The binding site on this Streptomyces HEAT repeat domain-containing protein poses a problem of mixed chemistry. Acidic side chains and arginines lie close together, interspersed with hydrophobic patches and loop backbone, so a charge that suits one neighbor may repel the next. All structures and outcomes described here are computed, not measured.

Target sequence: MRTHPDPLHRLFGAEVLRRTHLFDDRDEDPLADPALDIFTDWSAEETDPDVLIEVPVALGEHIDPRAEAALLPYAGHPGARVRRAVARGLSAWLSPPAFSGDARRALPQLIADPDAVVRKSACRTVAEQRDHDPVLADAMAAVLDDSDRLVQLAAVYGLALHNDERCVEAARHLGPPQRGSLEEEHYLEAAWRYEWRRDRR

The starting design, a 72-residue minibinder: SKKRERIKKKVLRIVKYLDTLLDKVEENDDPLVIKEYQKGLETALEFLKKFEGYNVSVYVDKKGRLFAKLRV

This is the structural model for those sequences.
Amino acid sequence: MRTHPDPLHRLFGAEVLRRTHLFDDRDEDPLADPALDIFTDWSAEETDPDVLIEVPVALGEHIDPRAEAALLPYAGHPGARVRRAVARGLSAWLSPPAFSGDARRALPQLIADPDAVVRKSACRTVAEQRDHDPVLADAMAAVLDDSDRLVQLAAVYGLALHNDERCVEAARHLGPPQRGSLEEEHYLEAAWRYEWRRDRR
Amino acid sequence: SKKRERIKKKVLRIVKYLDTLLDKVEENDDPLVIKEYQKGLETALEFLKKFEGYNVSVYVDKKGRLFAKLRV
């Protein structure tokens, strides 16, 4: 599959491999390590730029220190789609939950990335992890006045989930969600729920 | 418990996969490619039902954008 001459077939082969290890319901994810090995070897052999983007995507779907070490060098990649995969792929895998030091240094830079989708993705990654480090909260707060409304809302979301008061005034300033946008409703609801919890104290 | 932590990690991995597939569906105009990614979305959503009892919220807006939230 990864040696097929048609890049579209190789792309679908990568998709099948991702589904194979992700949707295995056996305890301890026995296919995760073999799949990681395959994607790591694949990146060394693949020449098609559209198929190569699948490598950082696949690495980010493993919660594993080896996958992270291979993923982080892509954080400076010239392609925004590659940097988006890095931003989405980082996780707080330490126990108790925390980002590695390298990830914690990379995430503020990704939150400040020139590409709005990378900034939004990095905010969501921080928001949805249980590492409530003030450095990460400050990075999200710095984009509360971002030029992109969804980045501003993702920052509100992350601050709210981290119980950071700065989400309250920012949410009020951004106003109601756009009609039909469940994403905006989701982000703003987090701030409304935080304000409700705060006021009940 | 170790089992609860493994489940949380598994759900997070699947949520990352879902988020990526939504981008791919939105970015593509080839019906064959879109159909293949939609199979992945359906599979992931069906698989997440196995984790009933965890606060996983999955949203699809009118523009077809899907995202999932894990309880913090």

Each candidate mutates the binder and is compared with the baseline, the best design up to that point. The binder meets the target mainly through two helices and two strands.

The first candidate is Leu22→Lys + Gly40→Lys + Ala68→Leu + Lys69→Arg. Leu22 has no steady contact, Gly40 and Ala68 only graze the target, and Lys69 rests on target His186. Predicted binding is essentially unchanged, so the starting design remains the baseline. Lys40 and Arg69 form salt bridges with target Glu15 and Glu189, but binder Glu36 loses its hold on target Arg19 and Phe12, which may cancel the gain.

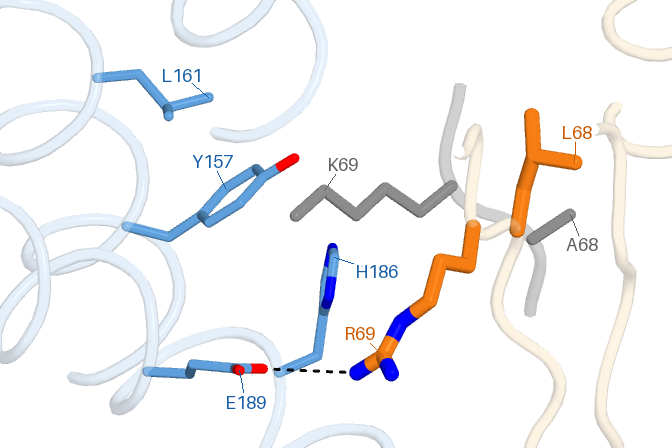
Lys69→Arg and Ala68→Leu near target His186 and Glu189, with old side chains in gray, new ones in orange and target residues in blue. Dashes in these pictures mark polar contacts in a single prediction; the text follows the consensus of the predictions, so the two can differ.

Next is Thr20→Asp + Lys24→Tyr + Glu36→Trp + Tyr59→Ser. The original residues contact target Val57, Glu54, Arg19 and Leu182, respectively. This candidate comes out about level in the prediction and is not kept. Asp20 pairs with target Arg18 and Arg81, and Tyr24 hydrogen-bonds to Arg81. These gains are plausibly offset by two lost salt bridges and by Asp20's proximity to the like-charged target Glu61.

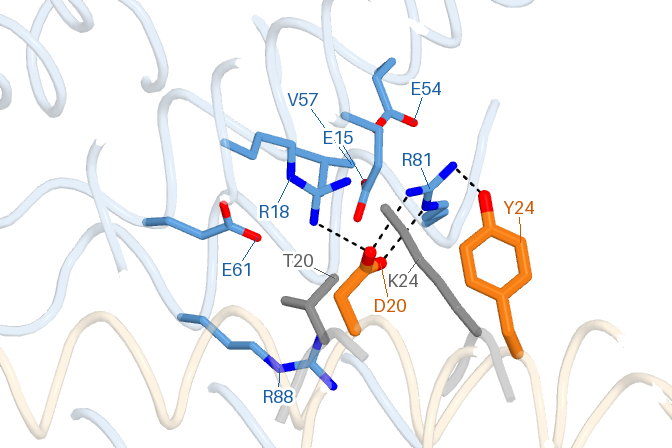
Thr20→Asp and Lys24→Tyr among target Arg18, Glu54, Val57, Glu61 and Arg81.

Tyr17→Lys + Thr20→Gln + Leu32→Met + Asp61→Ile includes a central residue of the first helix. Tyr17 hydrogen-bonds to target Glu15 and Arg19 and lies against Arg18, Leu22, Phe23 and Glu61, while the other three make lighter contacts. Predicted binding is sharply reduced, and no reliable bound arrangement emerges. Losing the ring is a likely cause, since lysine cannot reproduce its broad surface and would bring positive charge near two arginines.

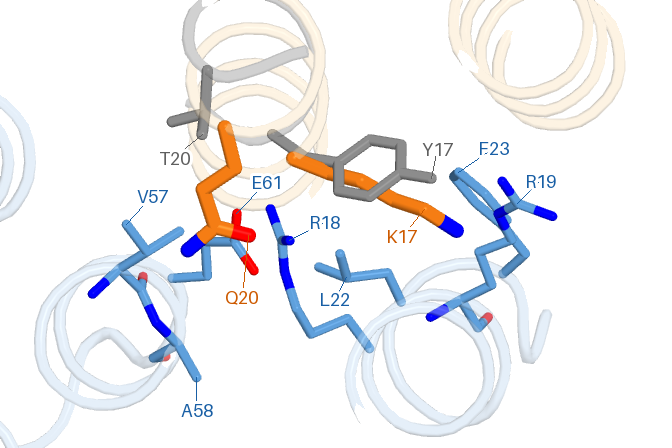
Tyr17→Lys and Thr20→Gln, overlaid on the baseline pose, near target Arg18, Arg19, Leu22 and Val57.

In Ile14→Val + Glu27→Ser + Tyr37→Trp, the outgoing residues touch target Phe23, Arg84 and Glu15, in that order. The candidate comes out behind in the prediction. Val14 still reaches Phe23, but Ser27 and Trp37 make no lasting contact. The missing salt bridge to Arg84 may contribute, as may the loss of some hydrogen bonds from binder Lys10 and Arg13 to the target backbone.

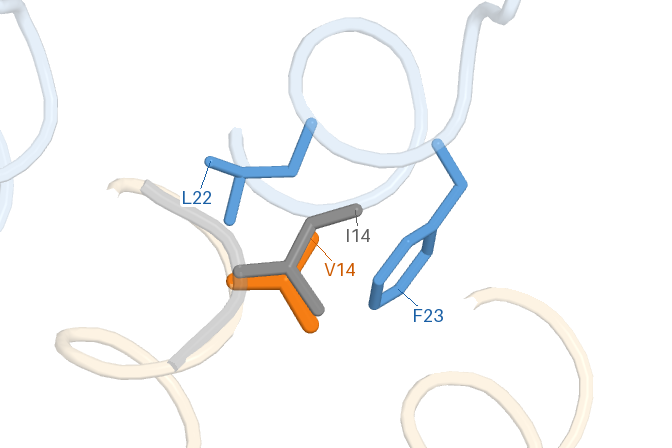
Ile14→Val beside target Leu22 and Phe23.

Arg6→Lys + Leu12→Ala + Lys16→Trp + Leu21→Lys alters only the first helix. Arg6 and Leu12 lie against target Glu28 and Ile63, Lys16 hydrogen-bonds to the backbone of target Gly60 and Gly89, and Leu21 brushes target Glu15. The result is a large reduction in predicted binding. Trp16 settles against target Glu61 and Arg88 without those hydrogen bonds. Lys21 pairs with Glu15 but also approaches target Arg18 and Arg19, where repulsion could outweigh the attraction.

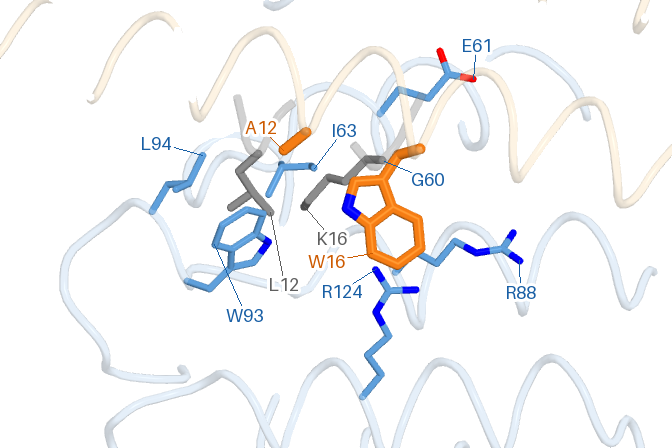
Lys16→Trp and Leu12→Ala near target Gly60, Glu61, Ile63, Arg88 and Trp93.

The next candidate is Arg6→Ile + Lys9→Arg + Glu36→Asp, at positions that contact target Glu28, Ile63 and Arg19, respectively. Predicted binding is reduced. Arg9 and Asp36 keep the Ile63 contact and the Arg19 salt bridge, while Ile6 lies against target Asp29. Removing a positive charge beside this acidic loop may be costly, and binder Lys10 and Arg13 again give up some backbone hydrogen bonds.

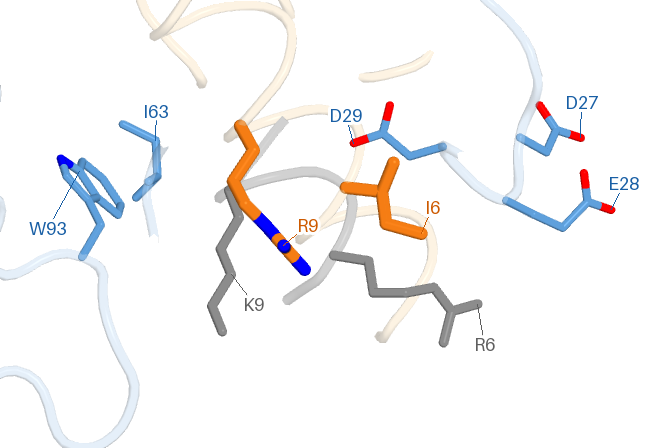
Arg6→Ile and Lys9→Arg with target Asp27, Glu28, Asp29 and Ile63.

Lys9→Arg + Lys16→Tyr + Tyr17→Ile changes the residue on target Ile63, the donor to the two target glycines, and the central ring. It falls far behind in the prediction, with no dependable pose. Both candidates lacking Tyr17 behave this way, which suggests that neither a charged nor an aliphatic side chain replaces it, although neither isolates the mutation.

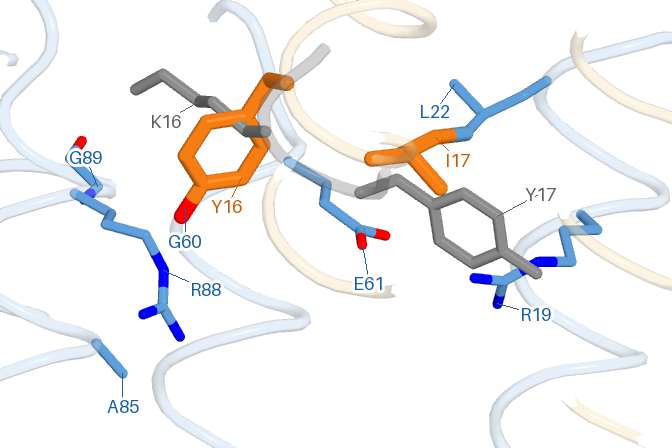
Tyr17→Ile and Lys16→Tyr near target Arg19, Leu22, Gly60, Glu61 and Gly89.

Another candidate combines Lys8→Ala + Lys10→Ile + Glu27→Ile + Val33→Ile. Lys10 pairs with target Asp29 and hydrogen-bonds to the backbone of target His21, Leu22 and Asp24. Lys8 sits near target Arg130, Glu27 pairs with target Arg84, and Val33 touches target Phe12. Predicted binding drops steeply, and the binder cannot be placed with confidence. Isoleucine can form neither salt bridges nor side-chain hydrogen bonds, so polar anchors are probably lost at both ends of the helix.

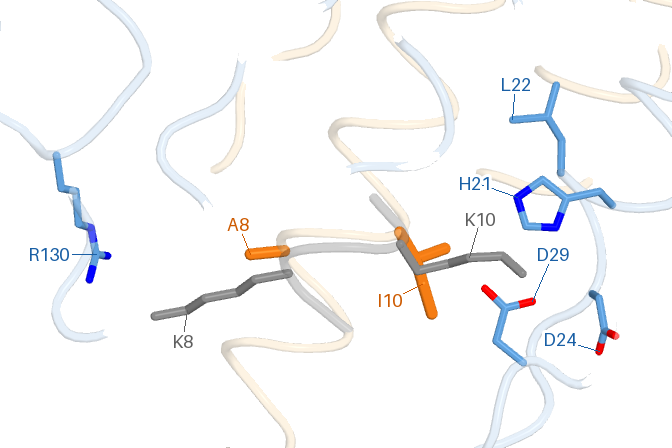
Lys10→Ile and Lys8→Ala with target His21, Leu22, Asp24, Asp29 and Arg130.

Lys10→Ile + Lys16→Arg + Asp23→Gln + Val33→Lys replaces both lysines that bond to the target backbone, the partner of target Arg88, and the valine on target Phe12. Predicted binding is again greatly reduced. Arg16 hydrogen-bonds extensively, to target Gly60 and the stretch from Arg88 to Ser91. However, Ile10 hardly reaches the acidic loop, Gln23 forms no salt bridge, and binder Arg13 separates from target Asp29. These losses appear to dominate.

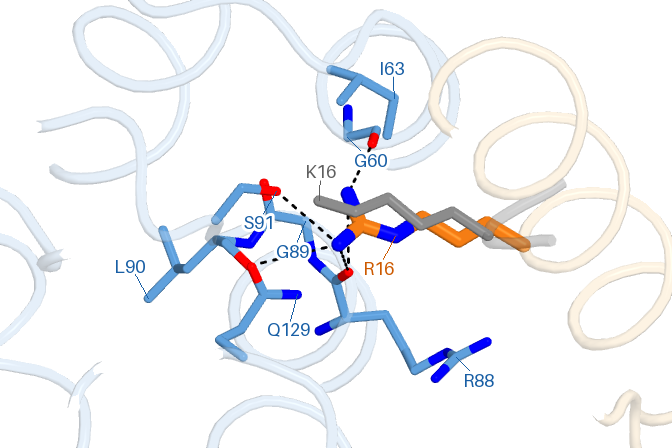
Lys16→Arg beside target Gly60, Arg88, Gly89, Leu90 and Ser91.

In Lys8→Arg + Glu27→Arg + Phe47→Ile, the first two positions face target Arg130 and Arg84, and Phe47 covers target Phe23, Asp24 and Asp25. The prediction puts this candidate behind the baseline. Arg8 remains near a like charge, Arg27 finds no partner, Ile47 reaches only Phe23, and binder Asp23 loses its bridge to target Arg88. Weaker charge pairing and reduced coverage are both plausible causes.

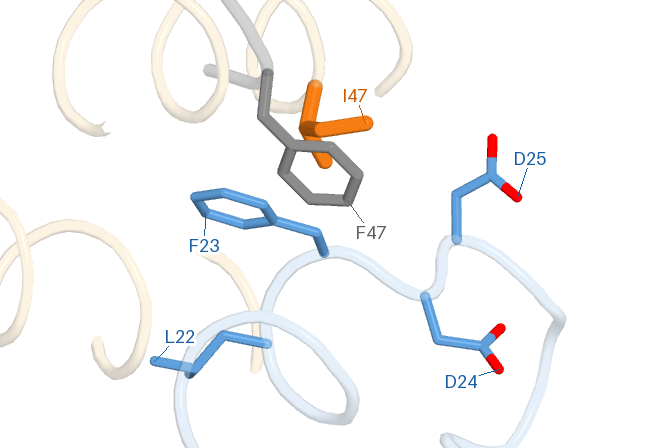
Phe47→Ile next to target Phe23, Asp24 and Asp25.

Lys10→Arg + Asp19→Gly + Asp61→Val changes the lysine at the acidic loop, an aspartate paired with target Arg124, and another resting on target Leu182. Predicted binding is reduced. Gly19 and Val61 have no steady contacts. Arg10 bonds to the backbone of target Asp24 and Arg26, but loses the bonds to His21 and Leu22 and the Asp29 salt bridge, suggesting that charge alone does not reproduce lysine's fit. Glycine may also destabilize the helix.

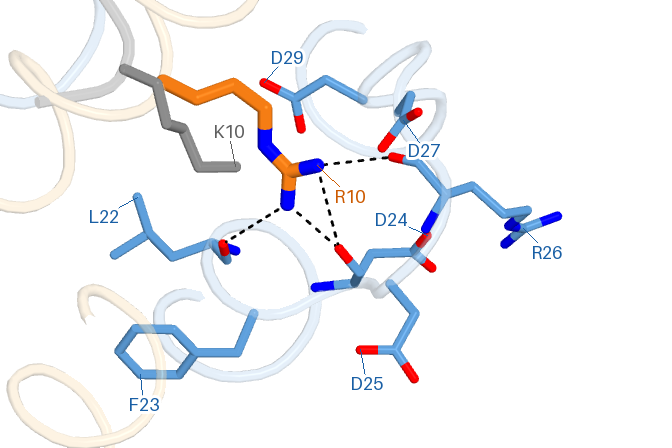
Lys10→Arg along the target segment from Leu22 to Asp29.

The next set is Glu26→Asn + Gly40→Lys + Thr43→Glu + Lys63→Asn. Glu26 and Lys63 have no steady contact, Gly40 skims target Glu15, Arg19 and Phe23, and Thr43 lies against Phe23. This candidate comes out ahead in the prediction and becomes the baseline. Lys40 pairs with target Glu15, Glu43 pairs with target Arg19, and Asn63 hydrogen-bonds to the backbone of target Arg179. Lys40 brought no net gain in the first candidate, so matching both neighboring charges may be what matters, though the contributions cannot be separated.

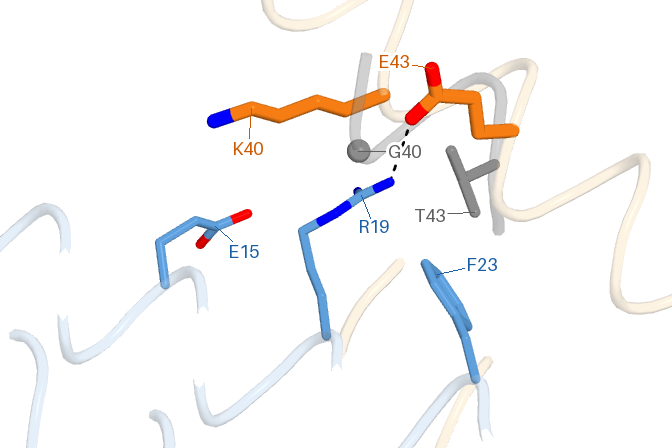
Gly40→Lys and Thr43→Glu facing target Glu15, Arg19 and Phe23.

On this baseline, Lys3→Glu + Lys10→Arg + Asn63→Tyr changes a residue without steady contacts, the lysine at the acidic loop, and the new partner of target Arg179. The candidate lands far behind in the prediction. Arg10 shifts as before and again lacks the bridge to target Asp29, while Tyr63 bonds to target Gln178 instead. Binder Arg6 and Asp23 also lose salt bridges to target Asp27 and Arg84. The recurring shift implicates position 10, but need not explain the whole decline.

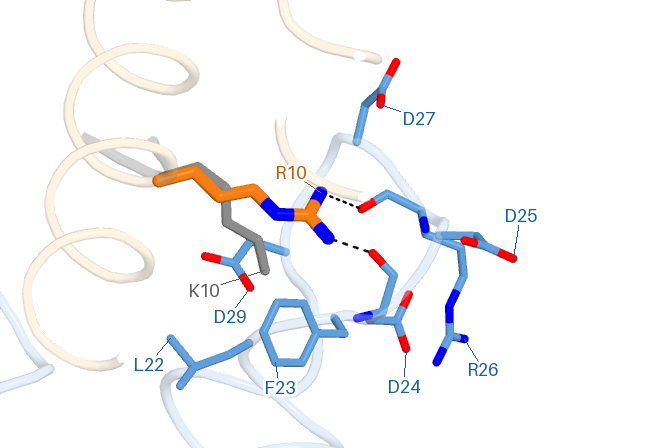
Lys10→Arg beside target Asp24, Arg26 and Asp29.

Leu12→Met + Tyr59→Glu + Lys69→Arg involves light contacts: Leu12 and Lys69 now just brush target Ile63 and His186, and Tyr59 rests on target Leu182. Predicted binding is improved, and all three mutations are carried forward. Glu59 still lies against Leu182, and Met12 and Arg69 remain marginal, so the contacts do not explain the gain.

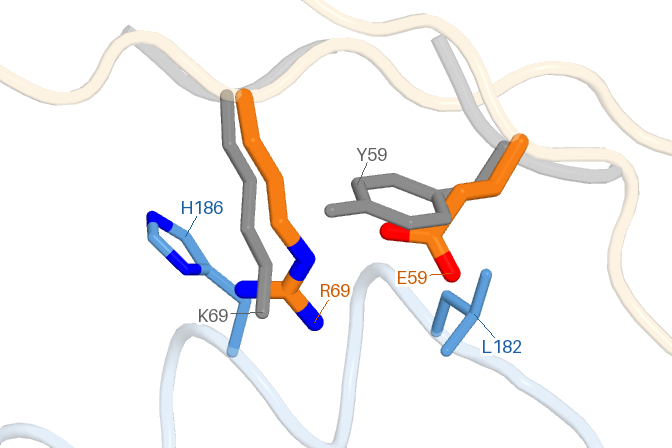
Tyr59→Glu and Lys69→Arg near target Leu182 and His186.

In Lys9→Asn + Ile14→Thr + Ala44→Ile + Phe67→Leu, the first three positions touch target Ile63, Leu22 and Phe23, respectively, and Phe67 spans target Leu182, Glu183 and His186. Predicted binding is reduced severely, with no credible pose, and the baseline stands. Smaller or more polar side chains may weaken three packing sites while Ile44 crowds a fourth, but no single cause can be assigned.

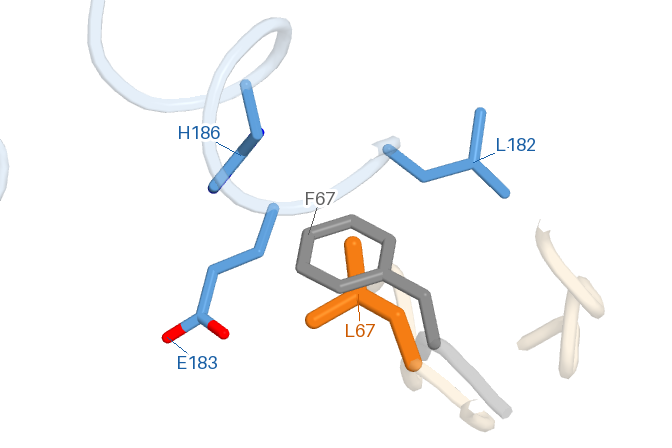
Phe67→Leu against target Leu182, Glu183 and His186.

The best design therefore carries Leu12→Met + Glu26→Asn + Gly40→Lys + Thr43→Glu + Tyr59→Glu + Lys63→Asn + Lys69→Arg. It comes out far ahead of the starting design in the prediction, with a confidently modeled interface.

Final sequence: SKKRERIKKKVMRIVKYLDTLLDKVNENDDPLVIKEYQKKLEEALEFLKKFEGYNVSVEVDKNGRLFARLRV

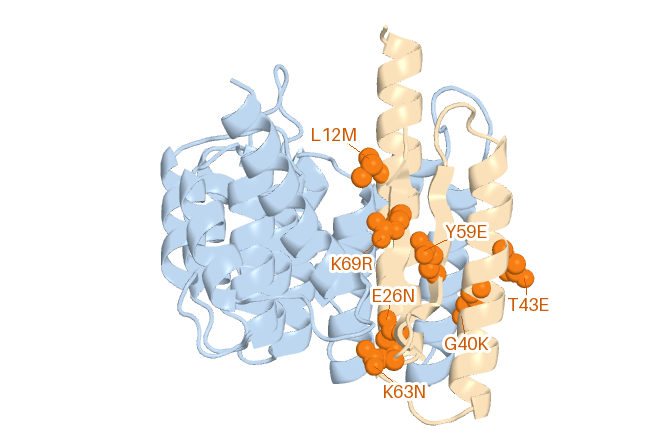
The final complex, with the target in pale blue, the binder in pale orange and side chains that differ from the start as orange spheres.

Although no mutation is tested alone, the predictions favor a binder that keeps Tyr17 at the center, combining ring packing with hydrogen bonds to target Glu15 and Arg19. They favor Lys10 and Arg13 at target Asp29 and the nearby backbone, Lys16 as a further hydrogen-bond donor, and acids at binder positions 23 and 27 for target Arg84 and Arg88. Binder Lys40 and Glu43 complement the Glu15–Arg19 pair, and Asn63 reaches the backbone of target Arg179. For packing, the preferred design retains Ile14, Ala44 and Phe47 around target Leu22 and Phe23, and Phe67 over target Leu182 and His186. The predictions argue against replacing Tyr17, exchanging Lys10 for isoleucine or even arginine, shrinking the two phenylalanines, or removing the acids that face the target's arginines.